User: A phenylalanine in a loop near the N-terminus marks this site on phosphoheptose isomerase, and I have an 84-residue helical minibinder against it.

Target: MQNPNFIQVTNPDGTRGSVKLPHGITNYLIDIDGTICDDIPNEEPERIPKAMEIAGAKEKINSYYEAGHIITFFTSRLESTREITEKWLNDHGFKYHQMIMNKPRGGNYHLIDDKPVVATQFVNWESL

Starting binder: SKKEKEEKELKEFKEELEKKRKDFEDYKKKGKKKYIQDLEQLLIEIQAAYAQYRDVVLKDPELYNEKEKLINEIKELIRKLRKQ

Here is the predicted structure of the unmutated complex.
């Protein structure tokens, strides 16, 4: 059995369960538009290269990254804009592990999961 | 002693990172789009290993940079595989 840096889980019925991240490591899912940069609608992808950073985003997110947390951007941007989005992230010095595109548009998200969930409605990075 | 514990932890992380590099090289040889999810998992495993040894790895810039280099190589392979 491989020994990844995840915690093995055994279900109550004795079967193998899904692995868990080590205690204390946060699995961050972080929005892009309106959260780390200007809010750019999917209809205007040509604005992506020129997007301005939101104050404090890079510093805070990179501090989470340096603390050992998993950084995944979770965006309503379309897969067709993945390359220009990743270029923008890299050009601006954001550290991250993954990016998940095609998050359903419209907000009003309600996350249901059997693992602990913390949800933050973003206002500004200074308060985080 | 504290020094001996830090040296042991640093050695342990170096061994973990080398195992992850070997896994990456194996996926690179395979070079198939179907392994993108395995590569994404490998990124998370590297970060979890770093988190376990964070205090000592941050004191060794060369080792920290080696970890970051591997992460970036994995991300670049994923990018290439997505374009196939």
């Amino acid at each position: 059995m491989q020994n990844p840096n995840f915690i093995q889980v055994t279900n109550p019925d004795g079967t193998r369960g899904s692995v868990k991240l080590p205690h204390g490591i946060t699995n961050y899912l972080i929005d892009i538009d309106g959260t780390i940069c200007d809010d750019i609608p999917n209809e205007e992808p040509e604005r992506i290269p020129k997007a301005m950073e939101i104050a404090g985003a890079k510093e805070k997110i990179n501090s989470y990254y340096e603390a050992g947390h998993i950084i995944t951007f979770f965006t309503s941007r379309l897969e067709s804009t993945r390359e220009i989005t990743e270029k923008w992230l890299n050009d601006h010095g954001f550290k991250y592990h993954q990016m998940i595109m095609n998050k359903p548009r419209g907000g009003n998200y309600h996350l249901i999961d059997d693992k602990p969930v913390v949800a933050t409605q973003f206002v500004n990075w200074e308060s985080l | 002693s504290k020094k001996e514990k830090e040296e042991k932890e640093l050695k342990e992380f170096k061994e973990e990172l080398e195992k992850k590099r070997k896994d990456f090289e194996d996926y690179k040889k395979k070079g198939k789009k179907k392994y993108i999810q395995d590569l994404e998992q490998l990124l998370i495993e590297i970060q979890a290993a770093y988190a376990q040894y964070r205090d000592v790895v941050l004191k060794d810039p060369e080792l920290y940079n080696e970890k970051e280099k591997l992460i970036n190589e994995i991300k670049e392979l994923i990018r290439k595989l997505r374009k196939q």

How do they meet?

Reply: Binder helix 2 lies across target F6, I70 and G68, while helix 3 reaches target Y65, Y96 and a charged helix. All structures and outcomes here are computed rather than measured, so real binding may differ. Each step mutates the best design so far, the parent.

User: Is I44F+A49V+K75G predicted to improve on the start?

Reply: No, it is roughly equal. Binder F44 adds target H97 to its packing and V49 settles against target N5, while G75 gives up target Y96. Gains and losses may cancel.

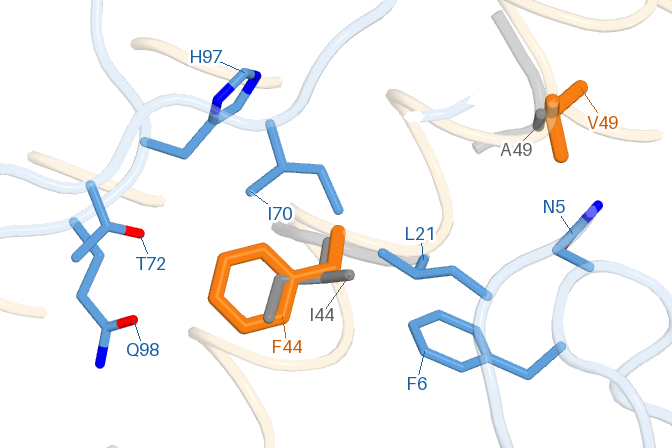
I44F and A49V near target N5, F6 and H97, with old side chains gray, new ones orange and target residues blue. Dashes in these pictures mark polar contacts in a single prediction; the text goes by what most predictions agree on, which may be fewer bonds.

User: Up, down or flat: binding after K75M?

Reply: Flat, as modelled. Methionine loses lysine's hydrogen bond to the target Y96 backbone but still rests on that residue, and binder E68 gains a salt bridge to target K95.

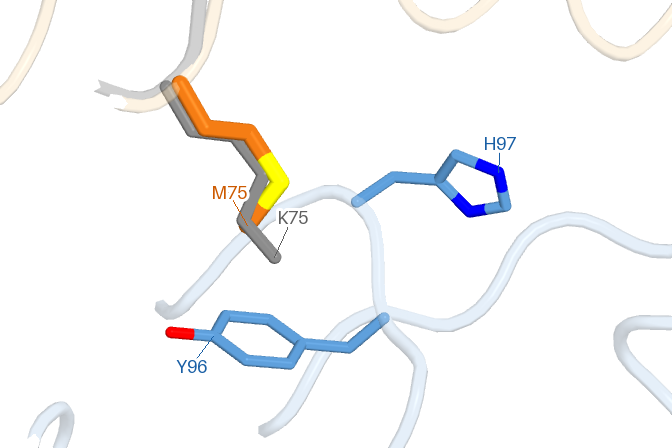
K75M beside target Y96 and H97.

User: Should I prioritize I44F+E45Q+K67L?

Reply: No, predicted binding falls sharply, leaving no reliable pose. In the parent, binder I44 and E45 both touch target F6, and K67 grazes target Y65. F44 is tolerated in the first step, which casts suspicion on the other mutations or the combination.

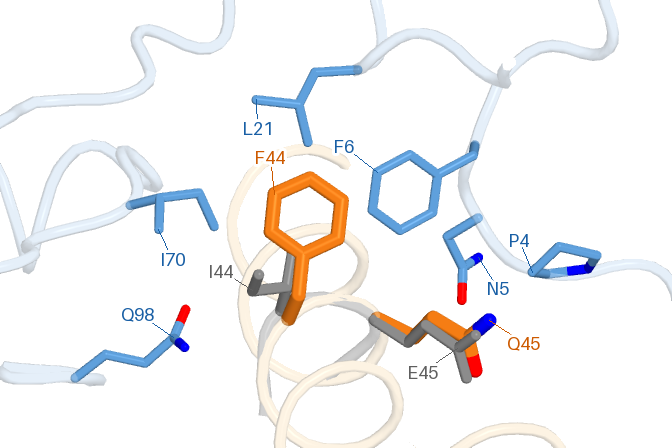
I44F and E45Q laid onto the parent's pose, near target F6 and I70.

User: Compared with the parent, does A51I+R54Y+K75L bind better?

Reply: No, predicted binding declines steeply, and the binder's placement becomes uncertain. Binder A51 fits against target I25 and G68, while R54 and K75 bond to the target backbone. Crowding or lost hydrogen bonds could be responsible.

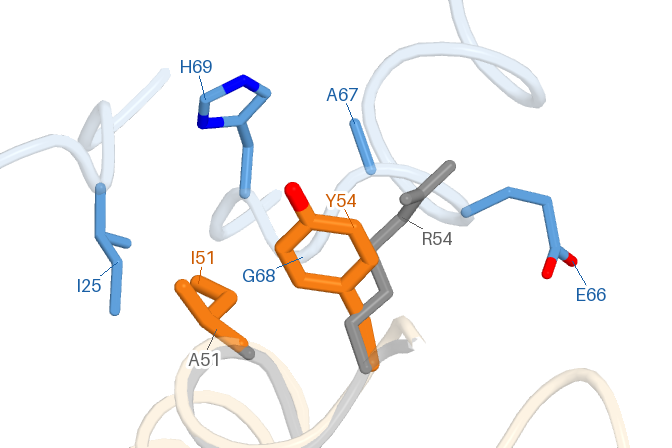
A51I and R54Y laid onto the parent's pose, near target I25, E66 and G68.

User: Is binding diminished with Q47E?

Reply: Yes, greatly, with no convincing complex predicted. Binder Q47 hydrogen-bonds to target H97 and the backbone of target Y65 and H69. Glutamate has a similar shape but lacks the amide's hydrogen bond donor, and probably buries a charge.

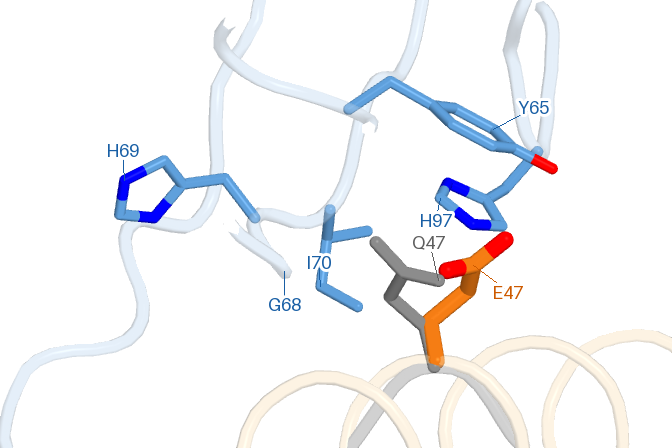
Q47E laid onto the parent's pose, among target Y65, H69 and H97.

User: Is E16K+K67E+R82F predicted to be an improvement?

Reply: No, a large step backward, without a dependable pose. Binder E16 and K67 hardly reach the target, and binder R82 lies against the like-charged target R82. These contacts do not explain the loss.

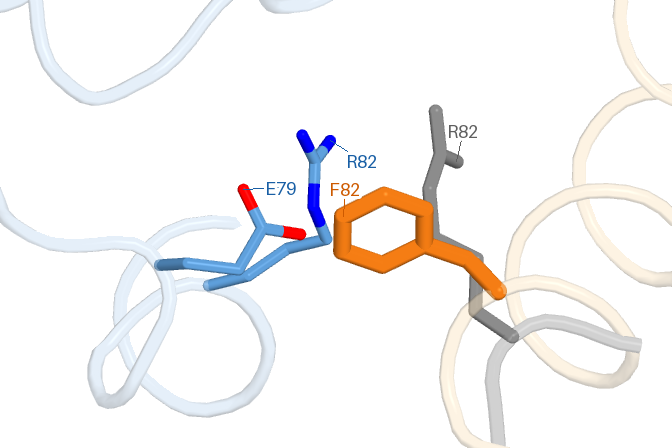
R82F laid onto the parent's pose, near target E79 and R82.

User: Up, down or flat after Q47V+A48Y?

Reply: Down, in the prediction. Binder V47 loses glutamine's hydrogen bonds and touches only target H97. Binder Y48 newly reaches target F6, L21 and I70, but that packing either fails to compensate or brings its own strain.

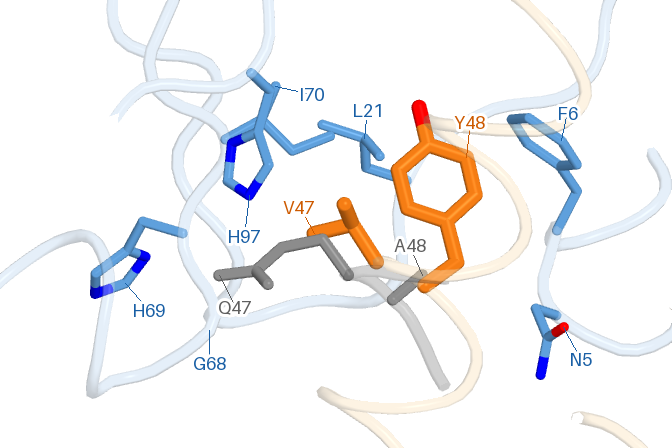
Q47V and A48Y near target F6, L21 and H97.

User: Does E40W+Q47M deserve priority?

Reply: No, expected binding falls. Binder W40 covers target H97 and Q98, and M47 keeps much of glutamine's packing but none of its hydrogen bonds. Filling that space seems insufficient, though W40 may share the blame.

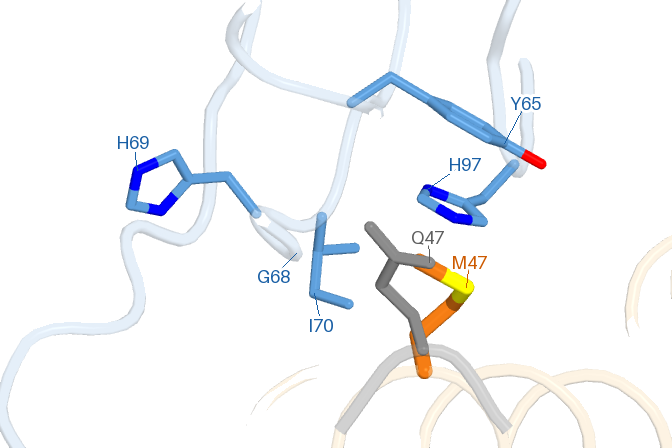
Q47M among target G68, I70 and H97.

User: Does E16D improve binding over the parent?

Reply: No, predicted binding is on a par. Either acid only brushes target N5, so shortening it changes little.

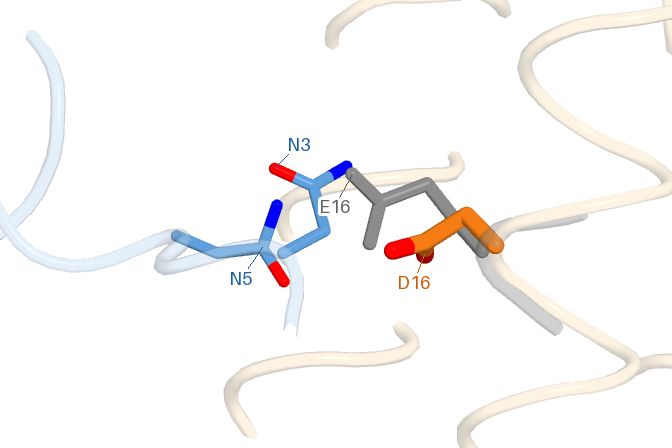
E16D near target N3 and N5.

User: Does E40K+Y50S+R82E diminish binding?

Reply: Yes, severely, and no trustworthy pose is predicted. Binder Y50 lies on target E66 and G68 and bonds to the E66 backbone, a reach serine probably cannot match. Two charge reversals come with it, so the cause is unresolved.

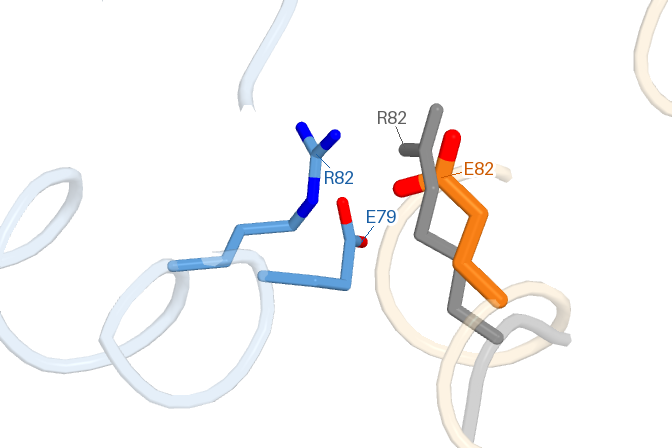
R82E laid onto the parent's pose, near target E79 and R82.

User: Is E16Y+K75M a predicted improvement?

Reply: Yes, and it becomes the parent. Binder Y16 hydrogen-bonds to target N5, which glutamate scarcely reaches. Binder M75 stays against target Y96, and binder R79 gains a hydrogen bond to that tyrosine. Since K75M alone is flat, Y16 probably matters, by itself or with M75.

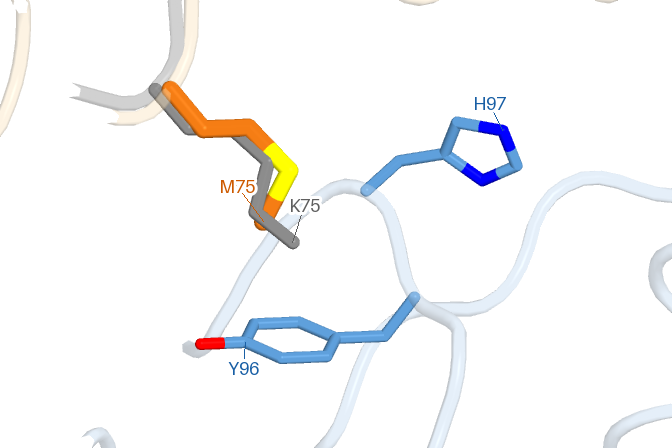
K75M next to target Y96 and H97.

User: Up, down or flat with Y16F+Q47N?

Reply: Far down, with no settled pose predicted. Binder F16 lacks the hydroxyl for bonding to target N5. Binder N47 keeps an amide but is one carbon shorter, perhaps too short to reach the target backbone.

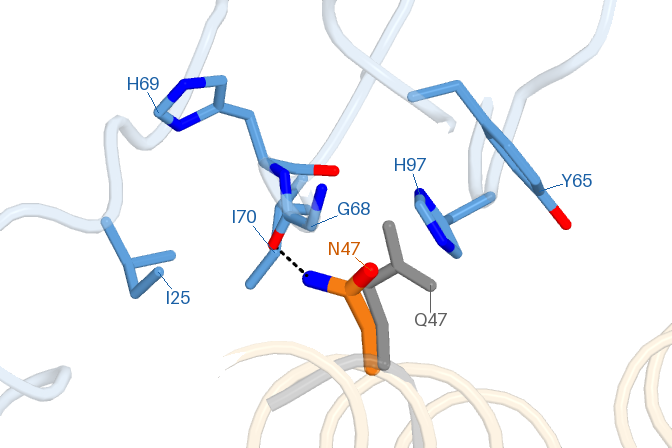
Q47N near target Y65, H69 and H97.

User: Should I prioritize A48G+Y50N?

Reply: No, modelled binding drops heavily and the docking is unclear. The binder loses the ring that meets target E66 and G68, and glycine may loosen helix 2. Either could contribute.

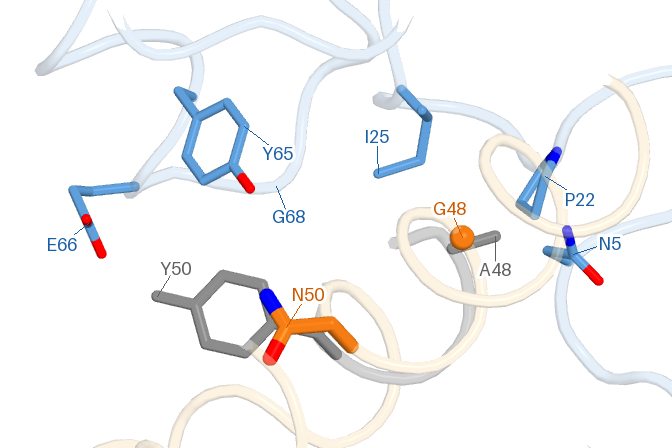
A48G and Y50N near target P22, E66 and G68.

User: Does L58K bind better than the parent?

Reply: No, the predictions are comparable. Leucine and lysine both just skim target E66, so the charge appears to find little use here.

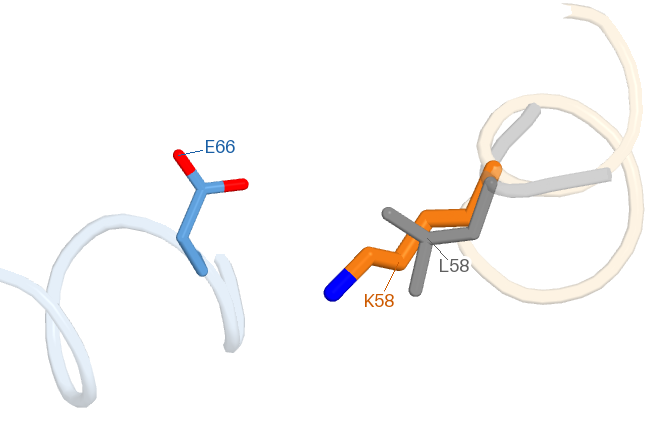
L58K near target E66.

User: Is binding diminished by A48V?

Reply: No, it is predicted to be enhanced, and V48 is carried forward. Alanine hardly meets target N5, P22 and I25, whereas valine packs against them and F6. Filling this largely nonpolar hollow apparently outweighs losing the hydrogen bond from binder Y16 to target N5.

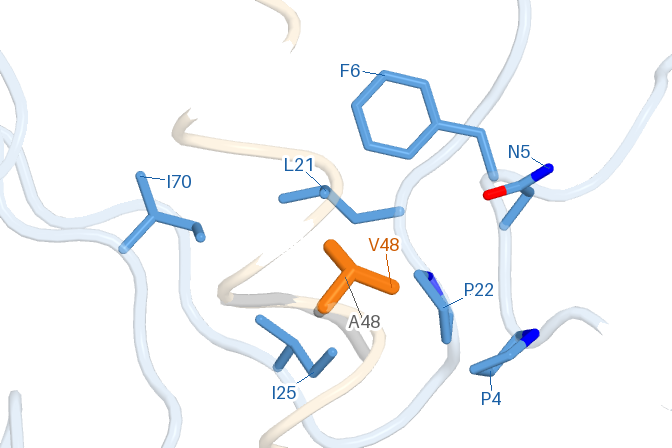
A48V among target N5, F6, P22 and I25.

User: Is K20A expected to improve on the parent?

Reply: No, it is about equal. Binder K20 bonds to target N5 in the starting design, but has no lasting contact in this parent, and neither does alanine.

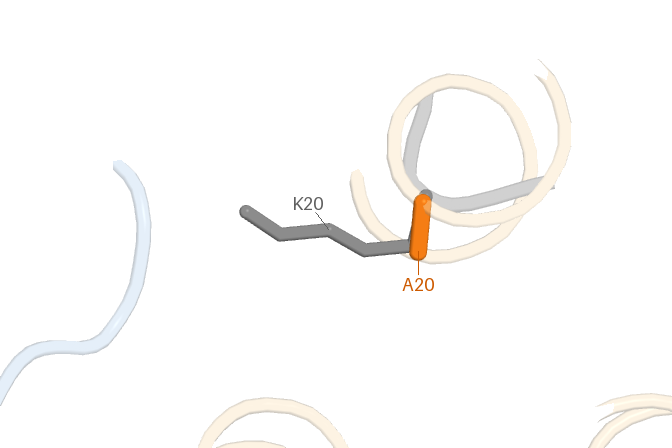
K20A, with no target residue close enough to draw.

User: Up, down or flat for A51T+I71M?

Reply: Down, as computed. Binder T51 keeps alanine's packing and adds a hydrogen bond to the target G68 backbone, while M71 stays peripheral. Binder Y64 stops packing against target E66, which may reflect a slightly disturbed fit, but the contacts give no clear cause.

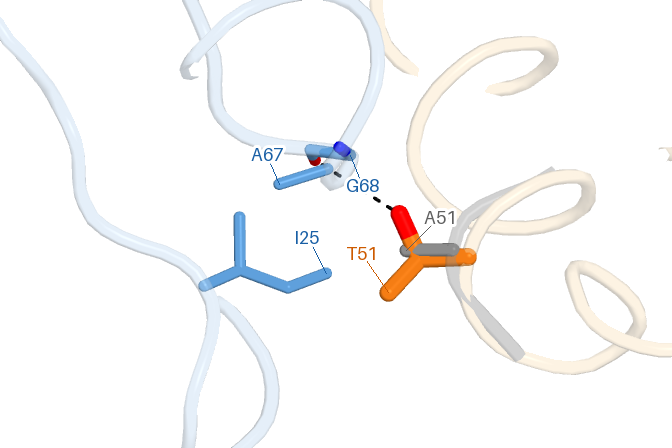
A51T beside target I25, A67 and G68.

User: Is R54I worth prioritizing?

Reply: No, predicted binding falls a long way. Arginine bonds to the target E66 backbone and leans on A67, while isoleucine holds no stable contact. The pose shifts, and binder R79 loses its hydrogen bond to target Y96, suggesting that the bond to E66 helps position the whole binder.

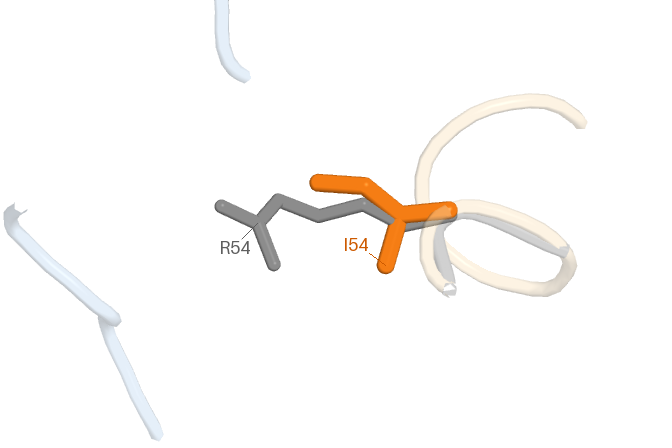
R54I, with the old binder laid onto the new pose and no target residue close enough to draw.

User: Compared with the parent, does V48I+R54I+L58K bind better?

Reply: Yes, predicted binding improves, and all three mutations are kept. Binder I48 extends valine's packing to target L21, I54 rests on target A67, and K58 now bonds to the target E66 backbone. Lysine plausibly takes over arginine's role, which would explain why I54 is tolerated here, though no mutation can be credited alone.

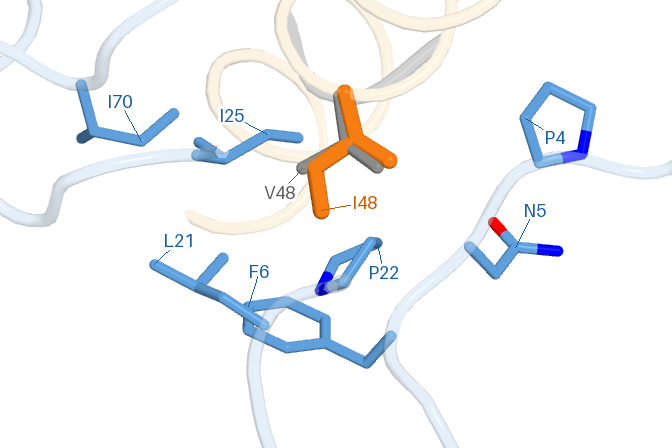
V48I among target F6, L21, P22 and I25.

User: Which design is best overall?

Reply: That last one, which carries E16Y+A48I+R54I+L58K+K75M. It is predicted to bind far better than the start, with a confidently modelled interface.

Final binder: SKKEKEEKELKEFKEYLEKKRKDFEDYKKKGKKKYIQDLEQLLIEIQIAYAQYIDVVKKDPELYNEKEKLINEIMELIRKLRKQ

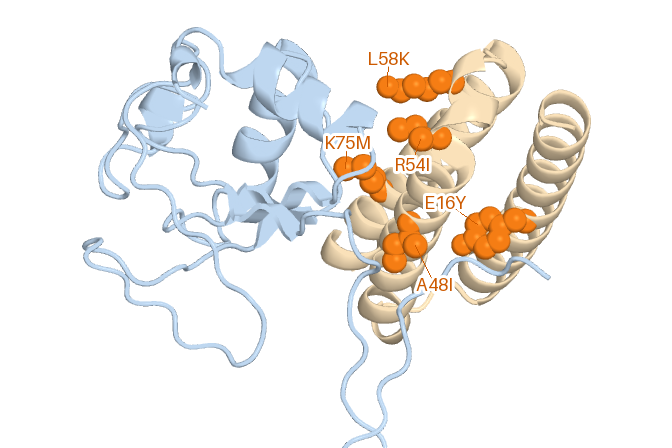
The final complex, with the target pale blue, the binder pale orange and side chains that differ from the start as orange spheres.

User: What does this target want from a binder?

Reply: The predictions favor hydrogen bonds to the target backbone from Y65 to H69, with nonpolar packing alongside. On the binder, that means glutamine at 47, tyrosine at 50, and a long donor reaching target E66, either R54 or K58. Binder 48 does best as a branched aliphatic residue against target F6, L21, P22 and I25, flanked by a hydrophobic residue at 44 and alanine at 51.

At the edges, the favored binder places Y16 on target P4 and M75 on target Y96, while its R79 and K83 pair with target E86 and E83.

The predictions argue against replacing binder Q47, or removing R54 without another donor for target E66. Enlarging binder A51, shrinking Y50 and replacing binder R82 also look risky, though those changes appear only alongside other mutations.